User: The target is thioredoxin from Clostridiaceae: MIPNIYDTDFMKEVLNEEKLVLVDFSAIWCGPCKMVAPILEEIAYENDNVKIVKMDVDVSPFISRKYRINSIPNIKFFKNGRVVDEIIGFVPKRQIEEVINRNLEQYIDEEF

The starting antibody Fv is: VH: EVTLKESGPALVKPTQTLTLTCTFSGFSLSNPSLGFGWIRQPPGKALEWLANIRLSGFKHYNPSLKNRLTISKDTSKNQVVLTMTNMDPVDTATYYCARVYQYYFDVWGQGTMVTVSS VL: DIQMTQSPSSLSASVGDRVTITCLASEDIYNYLAWYQQKPGKAPKLLIYAADKLESGVPSRFSGSGSGTDYTLTISSLQPEDFATYYCQQGFDGTSTFGGGTKVEIK

Structure prediction before any mutation:
Amino acid sequence: MIPNIYDTDFMKEVLNEEKLVLVDFSAIWCGPCKMVAPILEEIAYENDNVKIVKMDVDVSPFISRKYRINSIPNIKFFKNGRVVDEIIGFVPKRQIEEVINRNLEQYIDEEF
Amino acid sequence: EVTLKESGPALVKPTQTLTLTCTFSGFSLSNPSLGFGWIRQPPGKALEWLANIRLSGFKHYNPSLKNRLTISKDTSKNQVVLTMTNMDPVDTATYYCARVYQYYFDVWGQGTMVTVSS
Amino acid sequence: DIQMTQSPSSLSASVGDRVTITCLASEDIYNYLAWYQQKPGKAPKLLIYAADKLESGVPSRFSGSGSGTDYTLTISSLQPEDFATYYCQQGFDGTSTFGGGTKVEIK
């Protein structure tokens, strides 16, 4: 299960995390967000190299405003405390995996 | 009891800006599923959605009118405000404020008639 | 942008008739669909949400069905108080597009 995090969790769960972090910005009224959610659950189950968390823009408005989330679903990719990529809107699983892999390949190459 | 009441001018001249206020009461603002919308209806014609605003401040606009509309809220005053620029006689309509719950309008105001003419 | 095409634009029926009104969405809206009734000079009233769920206080002769792009409102046995205009509305993407309306008149 992908955990919901709140404004007060963001530093610990996202910015201080060593793995690549996907932050799924959503809301309960967002139909397309519900289509993205099961895709992200599959990826989280299959891939130990990423951390995936969810943030509700209505419940956690400060982080949403800080990163200028004006359209949802929005997936922000964080590495070393910085945004390194994003996906706006619904996309198929393969496209999400492609973005993950290009940000992981950079990281994996550095370790070798 | 949940109530919504629209207020604003009954008559606007072409090119002027319309400002409408919705005053609401009778429900808790702690539910994150809640928001407000504006819908208009020209005499004898269909409903046309204009804009929504969530309690979080998240907004959506009718794409065909987006450049003319601004929606805002002041929850300390129990108000939602719609501004529509460059009014034209075709904008003559009854304007409704409604509460949105999730994605549907469960409570409506009585509406206010706005006439746009010289 | 999601378009809603409602049909028919008007119909005439007698008390006791079964009435069917349809809405077609330009894309899948995943049951994010509501139906409203509006009587002359009054604000609309919510009848159905989530395509098939009755709002509290709405008579059981009203029902909704459909999925994907095709949605239907049915009045199983028309009553005198049901002569009104009916609207569908999608809410899938945060926007709230209404159909063109169906006026139900006495035959």

Model: All structures and outcomes here are computed predictions, not laboratory measurements.

User: Number each chain sequentially, with H: and L: for the heavy and light chains and no prefix for the target. What does glutamate in place of H:Gln102 do?

Model: This CDR-H3 glutamine only grazes Trp29. The mutant ranks higher than the start and becomes the reference, the best design so far, on which further replacements are made. Glutamate also just grazes Trp29, but H:Ser33 now meets Ile28 and hydrogen-bonds to Asp58, while L:Tyr32 hydrogen-bonds to Lys34. The benefit may be indirect, through the seating of nearby loops.

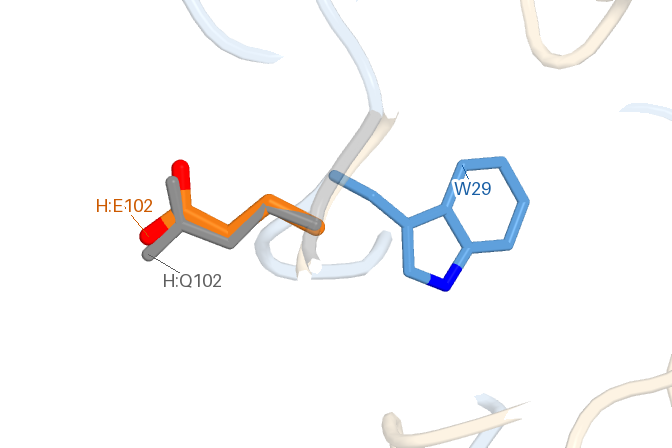
Glutamate in place of H:Gln102 near Trp29, with the old side chain gray, the new one orange and target residues blue. The close-ups each come from a single predicted structure, whose polar contacts are dashed; a bond that most other predictions lack is treated as absent in the text.

User: What about leucine in place of H:Arg54?

Model: The arginine, in CDR-H2, lies against Trp29. Predicted binding is much weaker than for the reference, and no reliable bound arrangement emerges. Arginine can lay its flat, charged end on an indole ring, an interaction that leucine would probably forfeit.

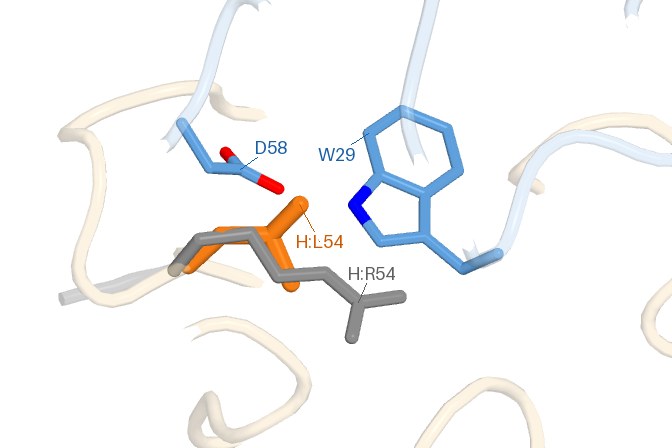
Leucine in place of H:Arg54, overlaid on the reference pose beside Trp29 and Asp58.

User: And asparagine in place of H:Phe58?

Model: This CDR-H2 ring nestles among Trp29, Val57, Ile69, Asn70, Ser71 and Ile72. The mutant ranks far lower and cannot be placed with confidence. A small polar amide seems a poor match for this largely hydrophobic patch.

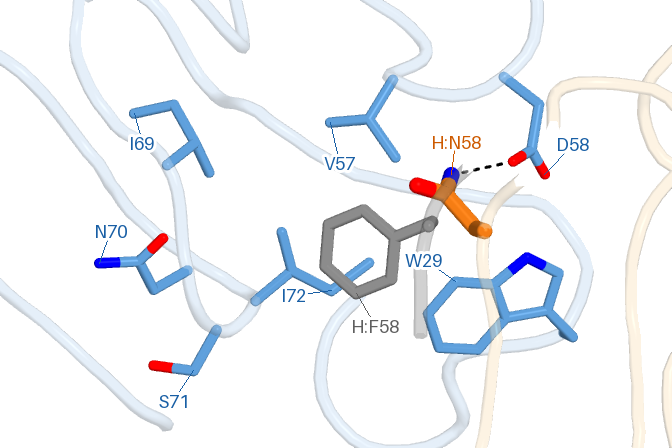
Asparagine in place of H:Phe58, with Trp29, Val57 and Ile69 through Ile72.

User: How does isoleucine in place of H:Phe58 fare?

Model: It removes the same ring from between Trp29 and the Ile69 loop, and is predicted to impair binding severely. The pose is uncertain, but the result suggests that hydrophobicity is insufficient without the ring's flat shape and reach.

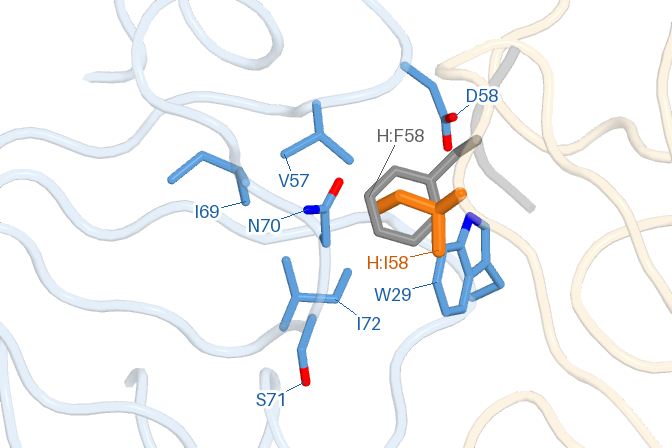
Isoleucine in place of H:Phe58, shown with Trp29, Val57 and Ile72.

User: What about tyrosine in place of H:Phe58?

Model: This adds a hydroxyl to the ring that contacts Trp29, Val57 and the Ile69 loop. The mutant ranks far below the reference, again without a dependable pose. The site may have trouble accommodating a longer, polar tip.

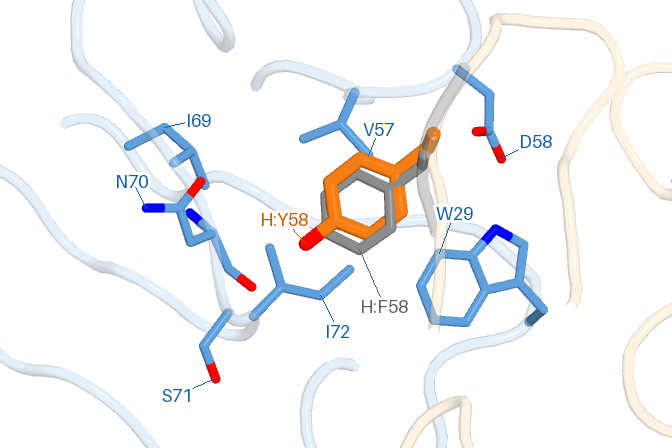
Tyrosine in place of H:Phe58, shown with Trp29, Val57, Asn70 and Ser71.

User: Suppose we combine tyrosine in place of H:Arg54, methionine in place of H:Phe58 and phenylalanine in place of H:His60?

Model: All three original CDR-H2 residues touch Trp29, and H:Phe58 also fills the adjoining patch. Predicted binding is far weaker. With no trustworthy pose, the loss cannot be apportioned, though rebuilding so much around Trp29 plausibly spoils the fit.

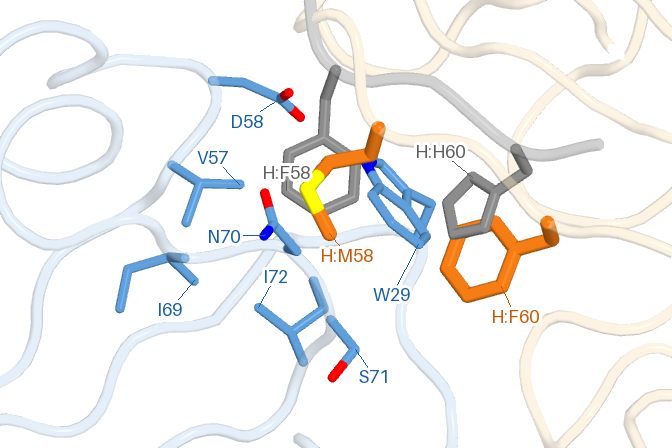
Methionine in place of H:Phe58 and phenylalanine in place of H:His60, with Trp29, Val57 and Ile72.

User: What of tyrosine in place of H:Ser56, threonine in place of H:Phe58 and tryptophan in place of L:Phe92?

Model: H:Ser56 in CDR-H2 hydrogen-bonds to Asp58 and has a backbone hydrogen bond with Arg65, while H:Phe58 occupies the Trp29 patch. L:Phe92 in CDR-L3 covers Gly31, Pro32 and Met35. This mutant ranks much lower, and its placement is unresolved. Losing the H:Phe58 ring could suffice to explain that, but no replacement is isolated here.

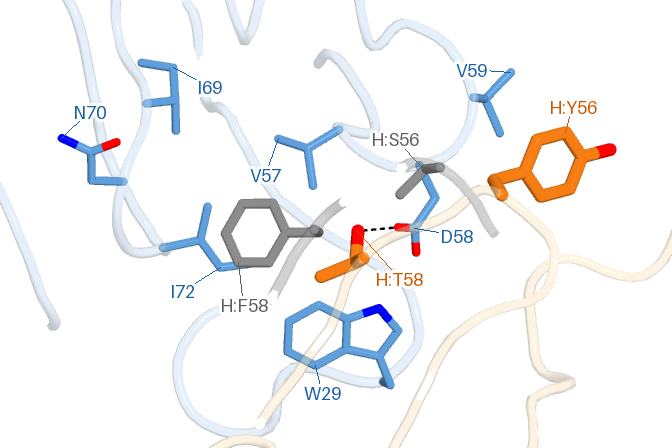
Threonine in place of H:Phe58 and tyrosine in place of H:Ser56, with Trp29, Val57, Asp58 and Val59.

User: And asparagine in place of H:His60, tryptophan in place of H:Tyr103 and asparagine in place of L:Asp93?

Model: H:His60 rests on Trp29, H:Tyr103 in CDR-H3 has no consistent target contact, and L:Asp93 in CDR-L3 skims Pro32. Together the replacements are predicted to improve binding greatly, so all three enter the reference.

L:Asn93 now sits against Pro32, while H:Asn60 and H:Trp103 only brush Trp29. H:Arg54 gains contact with Asp58, and H:Ser33 lets go of Ile28 and Asp58. A neutral amide may be easier to bury beside proline than a carboxylate, although the credit belongs to the set.

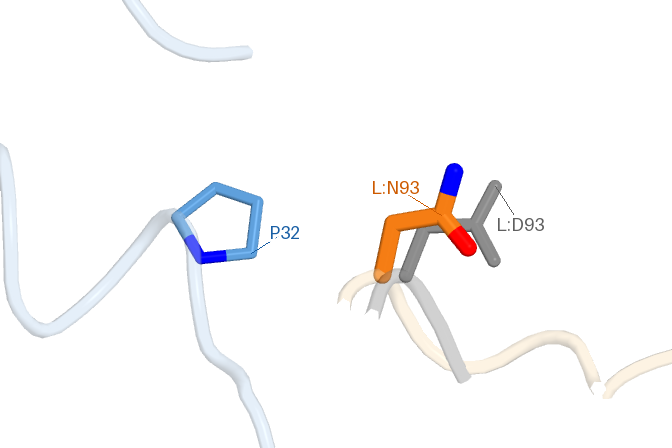
Asparagine in place of L:Asp93, beside Pro32.

User: On that reference, what does methionine in place of H:Phe58 do alone?

Model: The phenylalanine still spans Trp29, Val57 and the Ile69 loop. The mutant ranks far lower and finds no convincing pose. A flexible hydrophobic chain apparently cannot stand in for the rigid aromatic face.

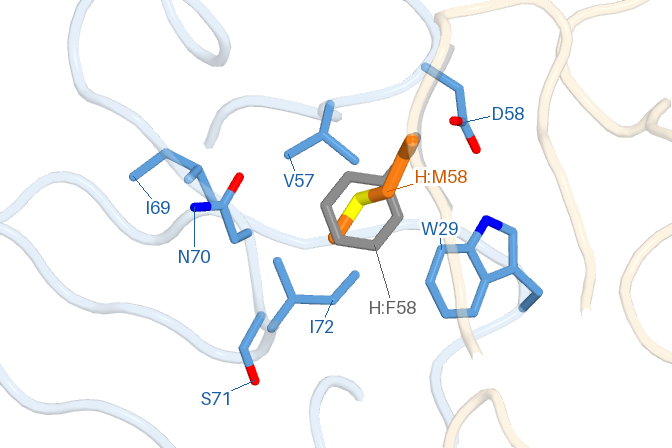
Methionine in place of H:Phe58, with Trp29, Val57 and Ile69 through Ile72.

User: How about leucine in place of L:Asn93?

Model: The asparagine leans on Pro32. With leucine, predicted binding is much weaker. Leucine touches Pro32 too, so the contacts do not explain the drop; the small polar amide may suit the loop's shape better.

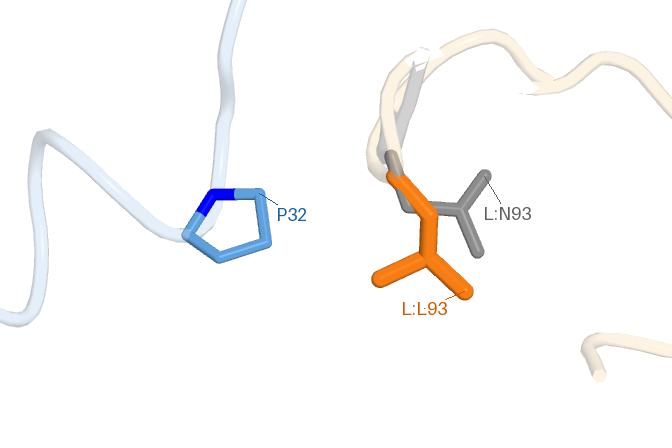
Leucine in place of L:Asn93, beside Pro32.

User: What happens with leucine in place of H:Pro32, tyrosine in place of H:Phe58 and arginine in place of L:Tyr30?

Model: H:Pro32 in CDR-H1 contacts Asp58 and Val59, H:Phe58 fills its usual patch, and L:Tyr30 in CDR-L1 lies on Met35. The combination ranks lower, so the reference stands.

H:Leu32 retains only Val59, and L:Arg30 still meets Met35. H:Tyr58 keeps Trp29 and Val57 but trades its packing along the Ile69 loop for hydrogen bonds to the backbone of Asn70 and Ser71. The bond between H:Ser56 and Arg65 also disappears. Any of these changes could contribute.

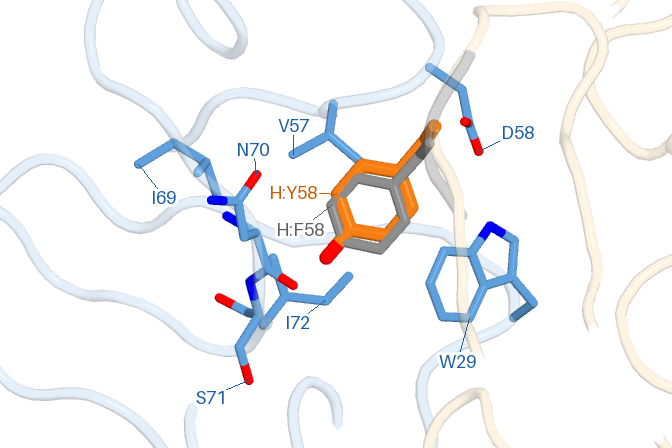
Tyrosine in place of H:Phe58 within the triple mutant, with Trp29, Val57, Asn70 and Ser71.

User: And tryptophan in place of L:Phe92 by itself?

Model: The phenylalanine covers Gly31, Pro32 and Met35, with a backbone-to-backbone hydrogen bond to Gly31. Predicted binding is essentially unchanged, and the reference keeps phenylalanine. Tryptophan preserves all those interactions, though H:Pro32 loses touch with Asp58. This surface seems to accept either ring.

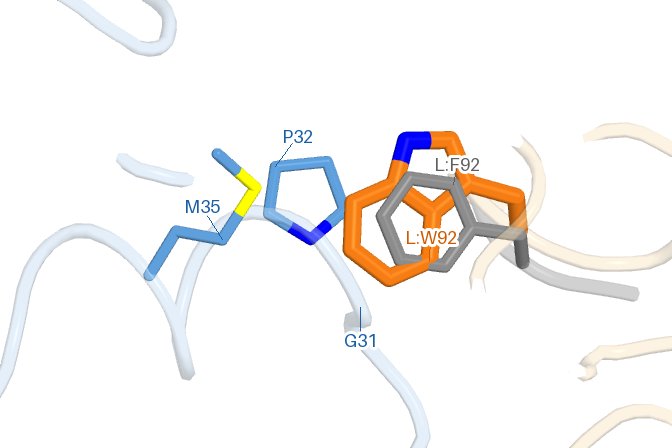
Tryptophan in place of L:Phe92, with Gly31, Pro32 and Met35.

User: What about glutamine in place of H:Glu102, restoring the starting residue?

Model: The glutamate makes only glancing contact with Ile28 and Trp29. Reverting it is predicted to impair binding sharply, leaving no well-defined pose. Such light contacts do not account for that, but both comparisons favor glutamate, perhaps because its charge helps organize the binding loops.

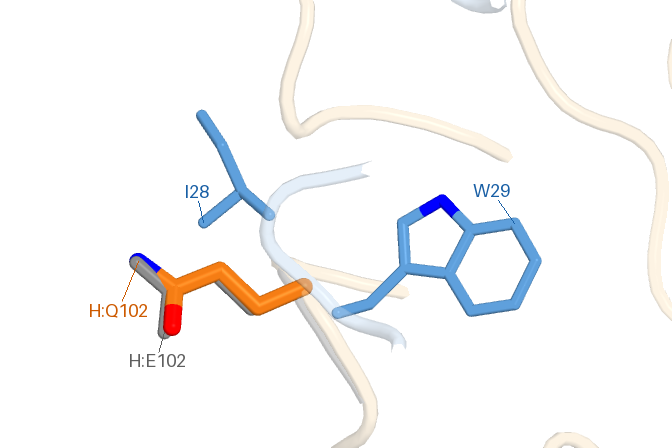
Glutamine in place of H:Glu102, overlaid on the reference pose beside Ile28 and Trp29.

User: How does tyrosine in place of H:Phe58 do alone on the current reference?

Model: The original ring reaches from Trp29 and Val57 to the Ile69 loop. The mutant ranks lower, though the drop is smaller than on the earlier reference. Tyrosine holds Trp29 and Val57 and hydrogen-bonds to the Asn70 and Ser71 backbone, while H:Pro32 loses Asp58. The new bonds apparently fail to repay the lost packing along the loop.

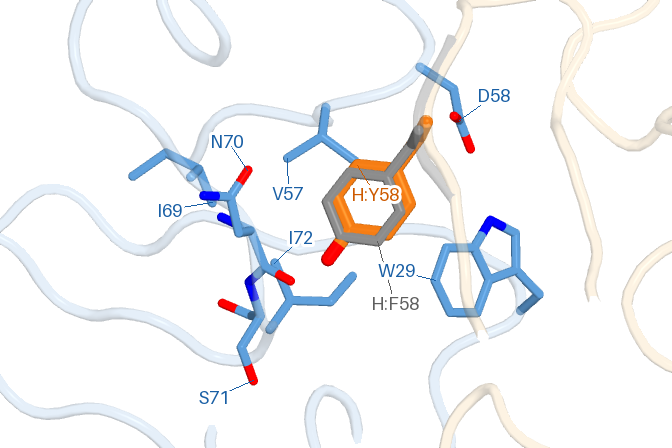
Tyrosine in place of H:Phe58 as a single replacement, with Trp29, Val57, Asn70 and Ser71.

User: What does proline in place of H:Tyr101 do?

Model: This CDR-H3 tyrosine has no persistent contact with the target. Predicted binding becomes much stronger, and the mutant is the new reference. Proline makes no steady contact either, but H:Ser33 again meets Ile28, and both presses against and hydrogen-bonds to Asp58. H:Phe58 gives up Ser71. Proline may stiffen CDR-H3, or removing the bulky ring may let neighboring loops settle.

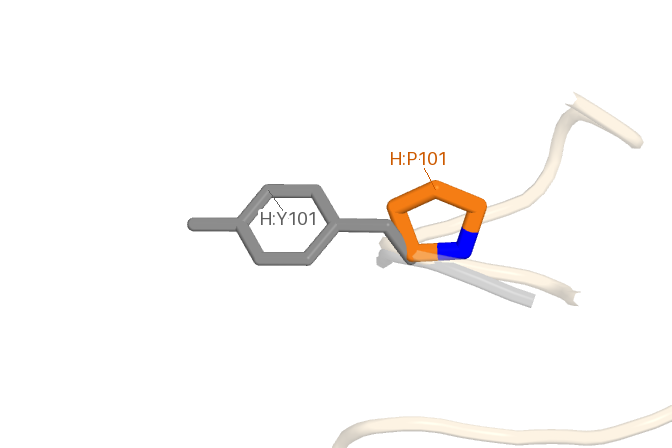
Proline in place of H:Tyr101, with no target residue near enough to show.

User: Which design is best overall, and what does this target want from a binder?

Model: The best carries H:Asn60, H:Pro101, H:Glu102, H:Trp103 and L:Asn93. It ranks far higher than the start and has a confidently predicted interface.

Its sequence is: VH: EVTLKESGPALVKPTQTLTLTCTFSGFSLSNPSLGFGWIRQPPGKALEWLANIRLSGFKNYNPSLKNRLTISKDTSKNQVVLTMTNMDPVDTATYYCARVPEWYFDVWGQGTMVTVSS VL: DIQMTQSPSSLSASVGDRVTITCLASEDIYNYLAWYQQKPGKAPKLLIYAADKLESGVPSRFSGSGSGTDYTLTISSLQPEDFATYYCQQGFNGTSTFGGGTKVEIK

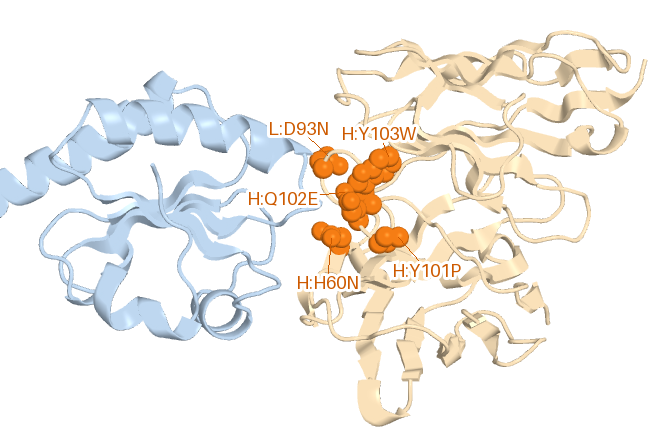
The whole final complex, with the target pale blue, the binder pale orange and side chains that differ from the start as orange spheres.

The predictions favor phenylalanine at H:58, set among Trp29, Val57 and the Ile69 loop, and arginine at H:54, against Trp29 and Asp58. Small hydroxyl side chains at H:33 and H:56 accompany hydrogen bonds to Asp58, with H:Pro32 alongside, though none of these three is varied alone.

On the helix bearing Gly31, Pro32, Lys34 and Met35, the predictions accept phenylalanine or tryptophan at L:92 and favor asparagine at L:93, with L:Tyr30 and L:Tyr32 completing the contact. In CDR-H3 they favor proline at H:101 and glutamate at H:102, although these make little or no direct contact.

The replacements to avoid are nonaromatic residues or tyrosine at H:58, leucine at H:54 or L:93, and glutamine at H:102.